Side-chain replacements in a nanobody designed against FliS

The starting design was a nanobody (VHH) of 119 residues for which no reliable placement on the target was predicted. The target was the flagellar secretion chaperone FliS from Eubacteriales. All structures and outcomes described here came from computation, and none was measured in a laboratory. Residues are numbered sequentially along each chain, without an antibody numbering scheme.

Target sequence: MALKNPYAKYANERVTTASPAELTLMLYEGAIKFCNIAKLDIEKGELGDAMGNVQKARKIIVELQSTLDFQYPVAKDFDIIYNYIFQLMVTANREHTVEAVDAILVELRELRDAWKQVMKAAKNPT

Starting design: QVQLVESGGGLVQPGGSLRLSCAASGSISGARKRGWYRQAPGEQRESVASMLFGGVEKYADSVKGRFTISRDNAKNTVALQMNSLKPEDTAVYYCHAKVYGSDYALDYWGQGTQVTVSS

The first variant, F53L/V56I, changed two hydrophobic residues in the binder's CDR2, neither of which had assignable contacts in the unplaced starting design. With these replacements, the nanobody was predicted to be a weaker binder. It still lacked a reliable placement, so no contacts could explain the difference, and the starting design was kept.

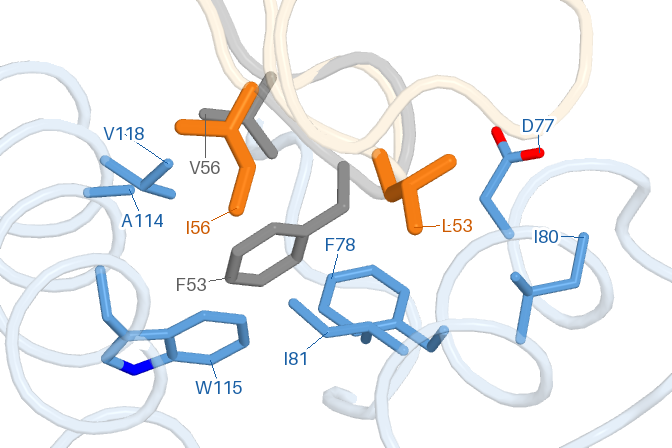
F53L/V56I near target D77, F78, I81 and A114, with the old binder laid onto the new pose, old side chains in gray, new ones in orange and target residues in blue. Only one of the repeated predictions is pictured each time, with dashes for its possible hydrogen bonds; the description keeps to bonds found in a majority of the models.

R32H/F53L combined the same leucine with a replacement in CDR1, again at positions without assignable contacts. This variant was predicted to bind more tightly and became the best design so far. It settled on the target with L53 against target D77, F78 and I81, while H32 made no persistent contact. Leucine plausibly suited this largely hydrophobic patch, but it had also been present in the previous variant, so neither replacement could be credited alone.

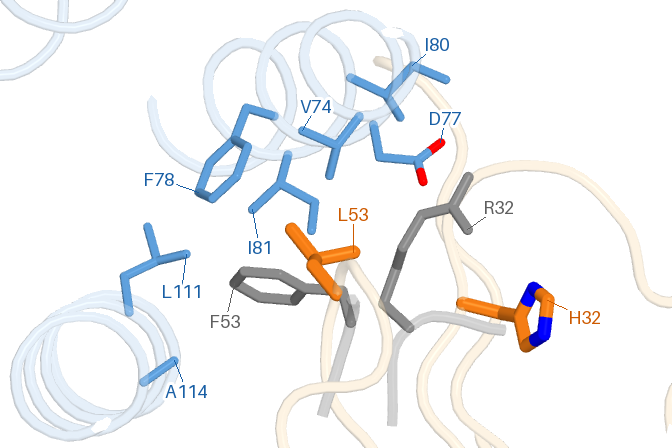
R32H/F53L, with target V74, D77, F78 and I81.

S102W/Y104I altered CDR3, where the backbone of S102 was hydrogen-bonded to that of target Y84 and Y104 grazed the same tyrosine. The pair was judged unfavorable for predicted binding and was dropped. The binder could no longer be placed reliably. A bulky tryptophan may have disturbed the close approach of the backbones, although the isoleucine could also have contributed.

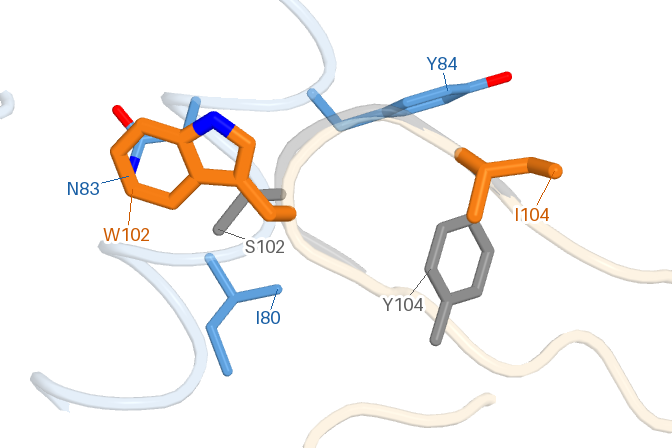
S102W/Y104I, with target I80, N83 and Y84.

L52R/E57N replaced two CDR2 residues: L52, which rested on target A114, and E57, which brushed target Q117. Predicted binding was weaker after this change. R52 formed a salt bridge and a hydrogen bond to the backbone at target E110 and lay against target D113 and A114, whereas N57 had no lasting partner. However, binder A31 lost its packing on target D77 and I80, and binder L53 lost target I81. The new charge pair may have come at the cost of the fit elsewhere.

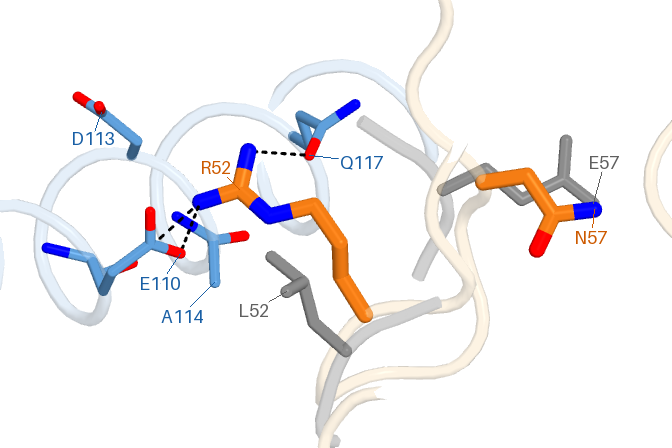
L52R/E57N, with target E110, D113, A114 and Q117.

A31H/S102Y changed CDR1 and CDR3 together. A31 had packed against target D77 and I80 and hydrogen-bonded to D77 through its backbone, and S102 had made the backbone bond to target Y84. Introducing the pair loosened the predicted hold on the target. H31 contacted target K76, D77 and I80 and hydrogen-bonded to D77, but Y102 lay against target N83 without the bond to Y84, and binder L52 left target A114. Those losses may have outweighed the histidine's contacts.

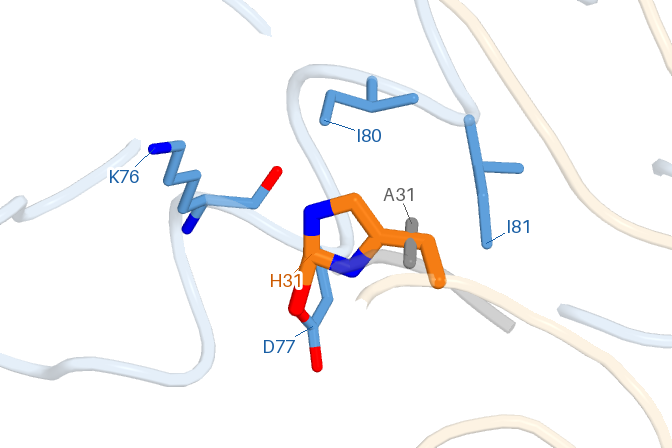
A31H, with target K76, D77, I80 and I81.

Y104F removed the hydroxyl from a CDR3 tyrosine that only skimmed target Y84. The substitution gave a weaker binder in the prediction. F104 skimmed Y84 much as before, and binder K33 and D103 gained packing on target E110 and Q87, respectively, but the backbone bond between binder S102 and target Y84 disappeared. The hydroxyl may therefore have mattered indirectly, by supporting the shape of the loop.

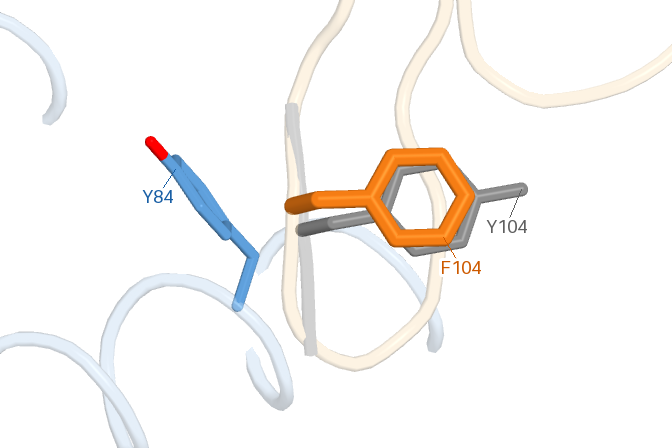
Y104F, with target Y84.

G55D/Y59D placed two aspartates in CDR2 at positions with no persistent target contact. The variant was expected to bind more tightly and became the best design so far. Neither aspartate engaged the target steadily, and the one gain was packing of binder K33 against target E110. An effect on loop conformation was possible, but the contacts did not explain the result or distinguish the two replacements.

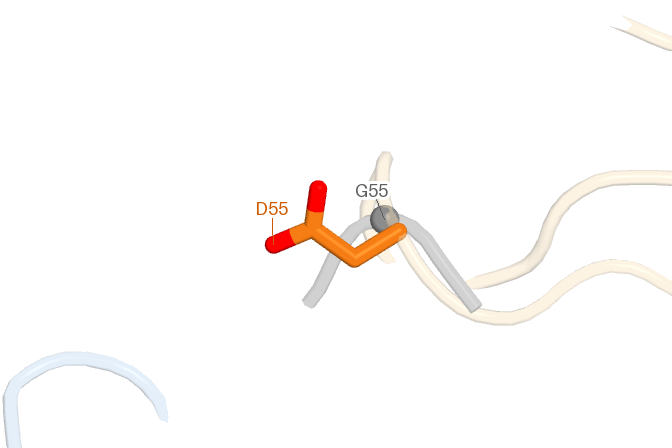
G55D, with no target residue close enough to be drawn.

Y100W enlarged a CDR3 residue that lay against target I81, Y84 and E107 and hydrogen-bonded to E107. This replacement counted against predicted binding and was not kept. W100 preserved the hydrogen bond and the contacts with I81 and Y84, but packed on target E110 instead of E107. The larger indole apparently fitted less well than tyrosine between the hydrophobic residues and the glutamate.

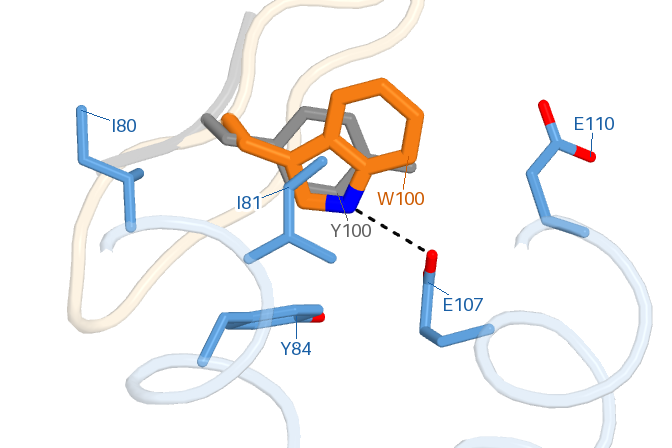
Y100W, with target I81, Y84, E107 and E110.

A31Q/S102K introduced two long polar side chains. In the best design so far, A31 no longer had a steady contact, while S102 retained its backbone bond to target Y84. Computed binding was much weaker afterward. Q31 reached target D77, and binder L53 and V56 picked up contacts with target Y7, but K102 only grazed target N83 and lacked the bond to Y84. As with tryptophan and tyrosine, a large residue at 102 accompanied a poorer prediction, although none had been tested alone.

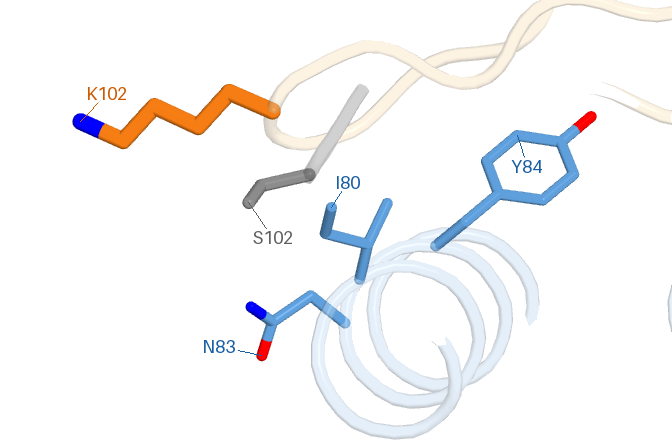
S102K, with target I80, N83 and Y84.

K33Y/L53Y replaced K33 in CDR1, which packed against target E110 and formed a salt bridge with it, and L53, which then covered target V74, D77, F78 and I81. Adding these tyrosines greatly weakened the predicted hold on the target, and no reliable placement remained. Removing a complementary charge while enlarging a closely packed side chain probably disrupted two anchoring points at once.

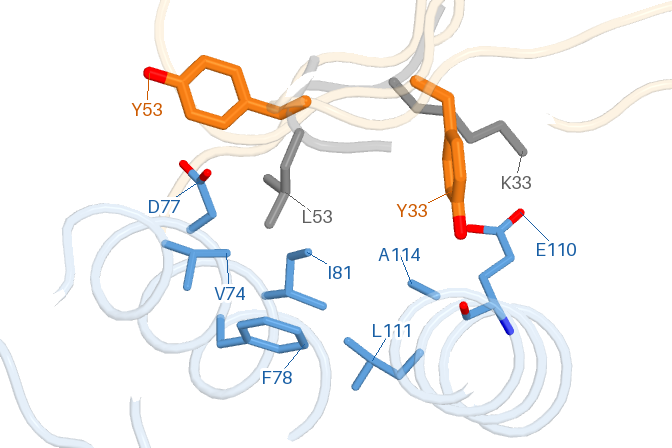
K33Y/L53Y, with target D77, F78, I81 and E110.

A31P changed only the CDR1 alanine, which still had no lasting contact. With proline there, the nanobody was predicted to be a stronger binder, and it became the best design so far. P31 packed against target D77, I80 and I81. Its compact ring likely supplied nonpolar surface for the two isoleucines, and its restricted backbone may have held the loop in position.

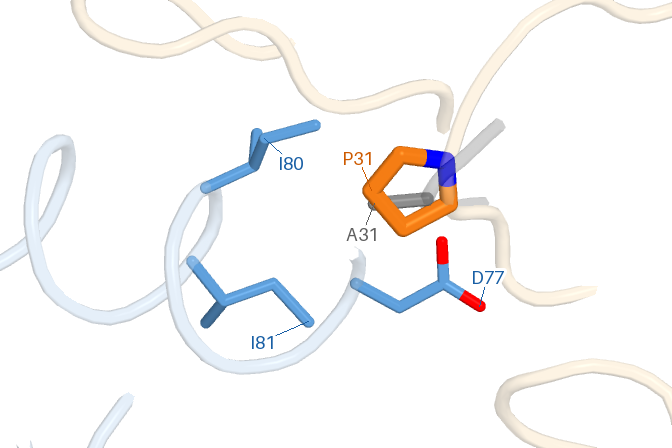
A31P, with target D77, I80 and I81.

G101T added a side chain to a CDR3 glycine that lightly touched target I80 and Y84. Its predicted binding was about the same as that of the best design so far, and it was not adopted. T101 made the same marginal contacts, suggesting room for a small side chain but little to gain from it alone.

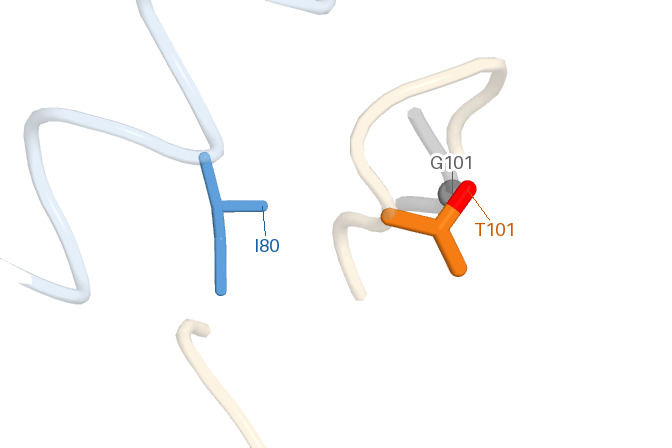
G101T, with target I80.

P31V/Y100H replaced the proline lying on target D77, I80 and I81 and the tyrosine engaging target I81, Y84 and E107. The combination was judged strongly unfavorable for predicted binding. V31 made no steady contact, and H100 kept I81, Y84 and the hydrogen bond to E107 but no longer packed on that glutamate. Binder L52 gained target A114, and binder K98 formed a salt bridge with target E110. These gains apparently could not offset reduced packing on both sides of target I81.

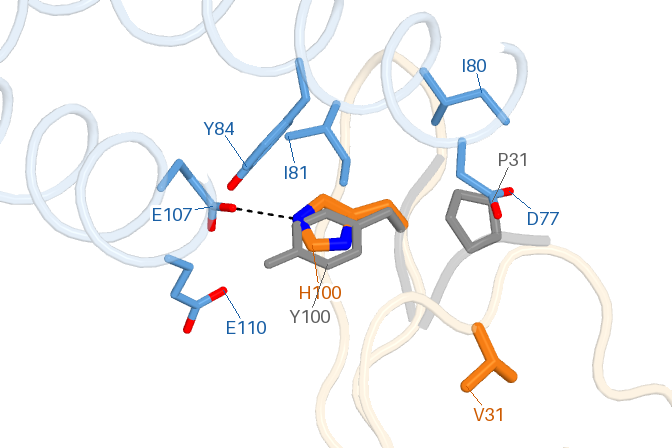
P31V/Y100H, with target D77, I80, I81, Y84 and E107.

S50A/V56T altered CDR2, where S50 grazed target E110 and V56 rested on target A114 and Q117. Modelled binding was weaker after these replacements. A50 had no persistent contact, and T56 shifted to target Q117 and V118. Binder L52 took up target A114, while binder L53 traded target D77 and F78 for I81. The more polar threonine may have suited the surface at A114 less well, though the loss of the serine hydroxyl could also have mattered.

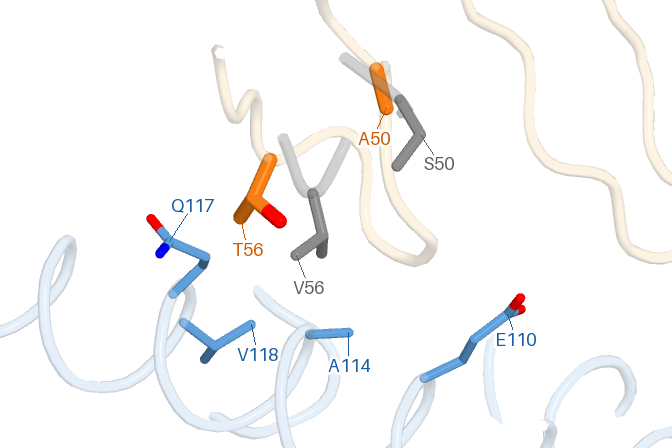
S50A/V56T, with target E110, A114, Q117 and V118.

L53Y/Y100W enlarged both the leucine on target D77 and F78 and the tyrosine on target I81, Y84 and E107. Together they loosened the predicted hold on the target. W100 kept the tyrosine's contacts, and binder K98 gained a salt bridge to target E110. Y53 left D77 and F78 for target P6, I81, E110, L111 and A114, suggesting that it did not fit the leucine's site. Because Y100W had already been unfavorable alone, the decline could not be assigned to position 53.

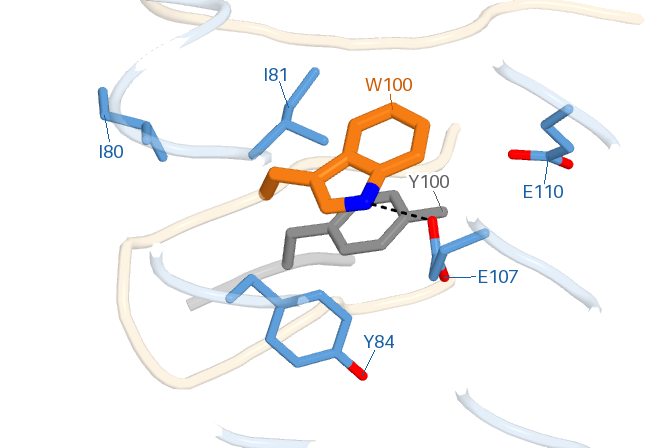
Y100W, with target I80, I81, Y84 and E107.

V56I/G101T combined replacements of the valine on target A114 and Q117 and the glycine near target I80 and Y84. This variant was predicted to bind more tightly and became the best design so far. Both positions kept their partners, while binder S102 gained packing on target N83 and binder Y100 lost packing on target E107. Since G101T alone had been neutral in the same background, the gain probably came from isoleucine filling the space at A114 more fully, or from the combination. V56I had appeared in the unfavorable first variant, but that design had lacked a defined interface.

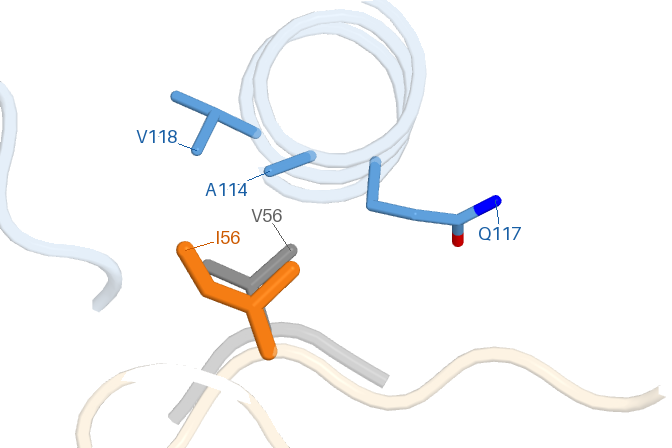
V56I, with target A114, Q117 and V118.

L53Y/A105M replaced the leucine on target D77 and F78 and a CDR3 alanine that lay against target Y84. The pair was judged highly detrimental to predicted binding. M105 stayed on Y84, but Y53 again moved, this time to target I81, E110, L111 and A114. Binder K98 gained a salt bridge to target E110 as binder K58 lost one, and binder S102 left target N83. New packing of binder L52 on target A114 and of binder Y100 on target E107 did not compensate. Tyrosine at 53 plausibly rearranged the interface, although methionine's share was unresolved.

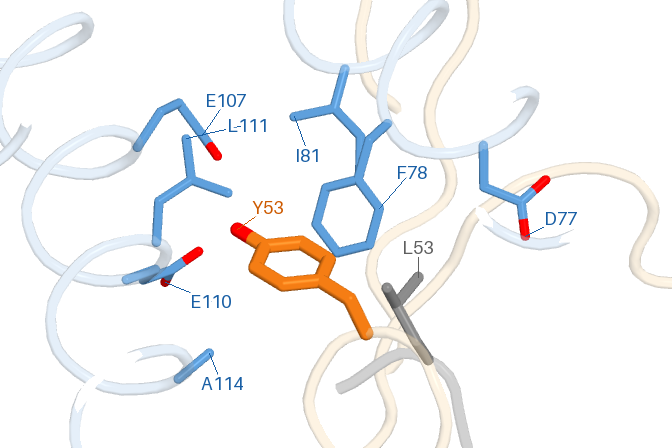
L53Y, with target D77, F78, I81, E110, L111 and A114.

D103S removed a charge from a CDR3 residue that made only glancing contact with target Y84 and Q87. Predicted binding was essentially unchanged, and the replacement was not adopted. S103 made the same light contacts, consistent with a peripheral position where the charge mattered little.

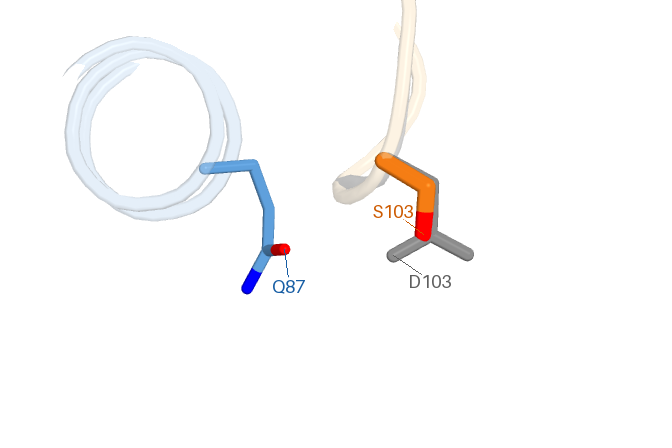
D103S, with target Q87.

The best design overall was the V56I/G101T variant, which carried A31P/R32H/F53L/G55D/V56I/Y59D/G101T relative to the start. It had a confidently modelled interface and was predicted to bind far better than the starting design.

Final design: QVQLVESGGGLVQPGGSLRLSCAASGSISGPHKRGWYRQAPGEQRESVASMLLGDIEKDADSVKGRFTISRDNAKNTVALQMNSLKPEDTAVYYCHAKVYTSDYALDYWGQGTQVTVSS

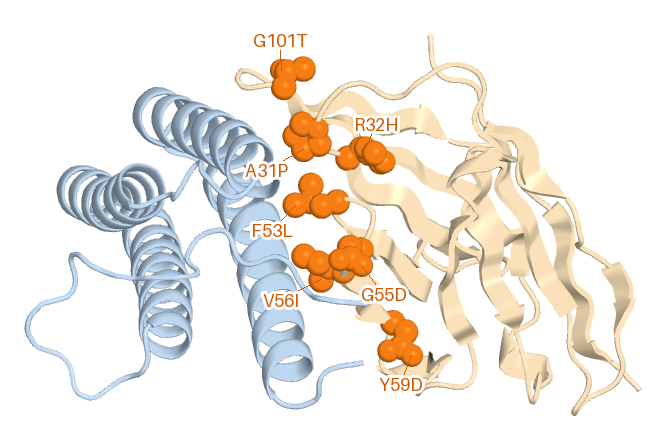
The whole final complex, with the target in pale blue, the binder in pale orange and side chains that differ from the start as orange spheres.

Taken together, the predictions favored compact nonpolar side chains against the target's helices: proline at binder position 31 on target D77, I80 and I81, leucine at 53 on target D77 and F78, and isoleucine at 56 on target A114 and Q117. In CDR3 they favored tyrosine at 100, which packed on target I81 and Y84 and hydrogen-bonded to target E107. Small residues were preferred beside target Y84, with binder S102 making the backbone bond and binder A105 packing against it. The target's acidic residues were met by lysines, with binder K33 paired with E110, K58 with E110 and D113, and K98 with E107, although K58 and K98 were never varied.

The predictions argued against tryptophan at binder position 100 and against removing the hydroxyl of binder Y104. On the less direct evidence of paired replacements, they also disfavored tyrosine at 53, large side chains at 102, threonine at 56 and loss of K33. Binder positions 101 and 103 tolerated small polar residues. Overall, the predictions favored preserving the close fit around target D77 to Y84 over adding bulk or new contacts that displaced it.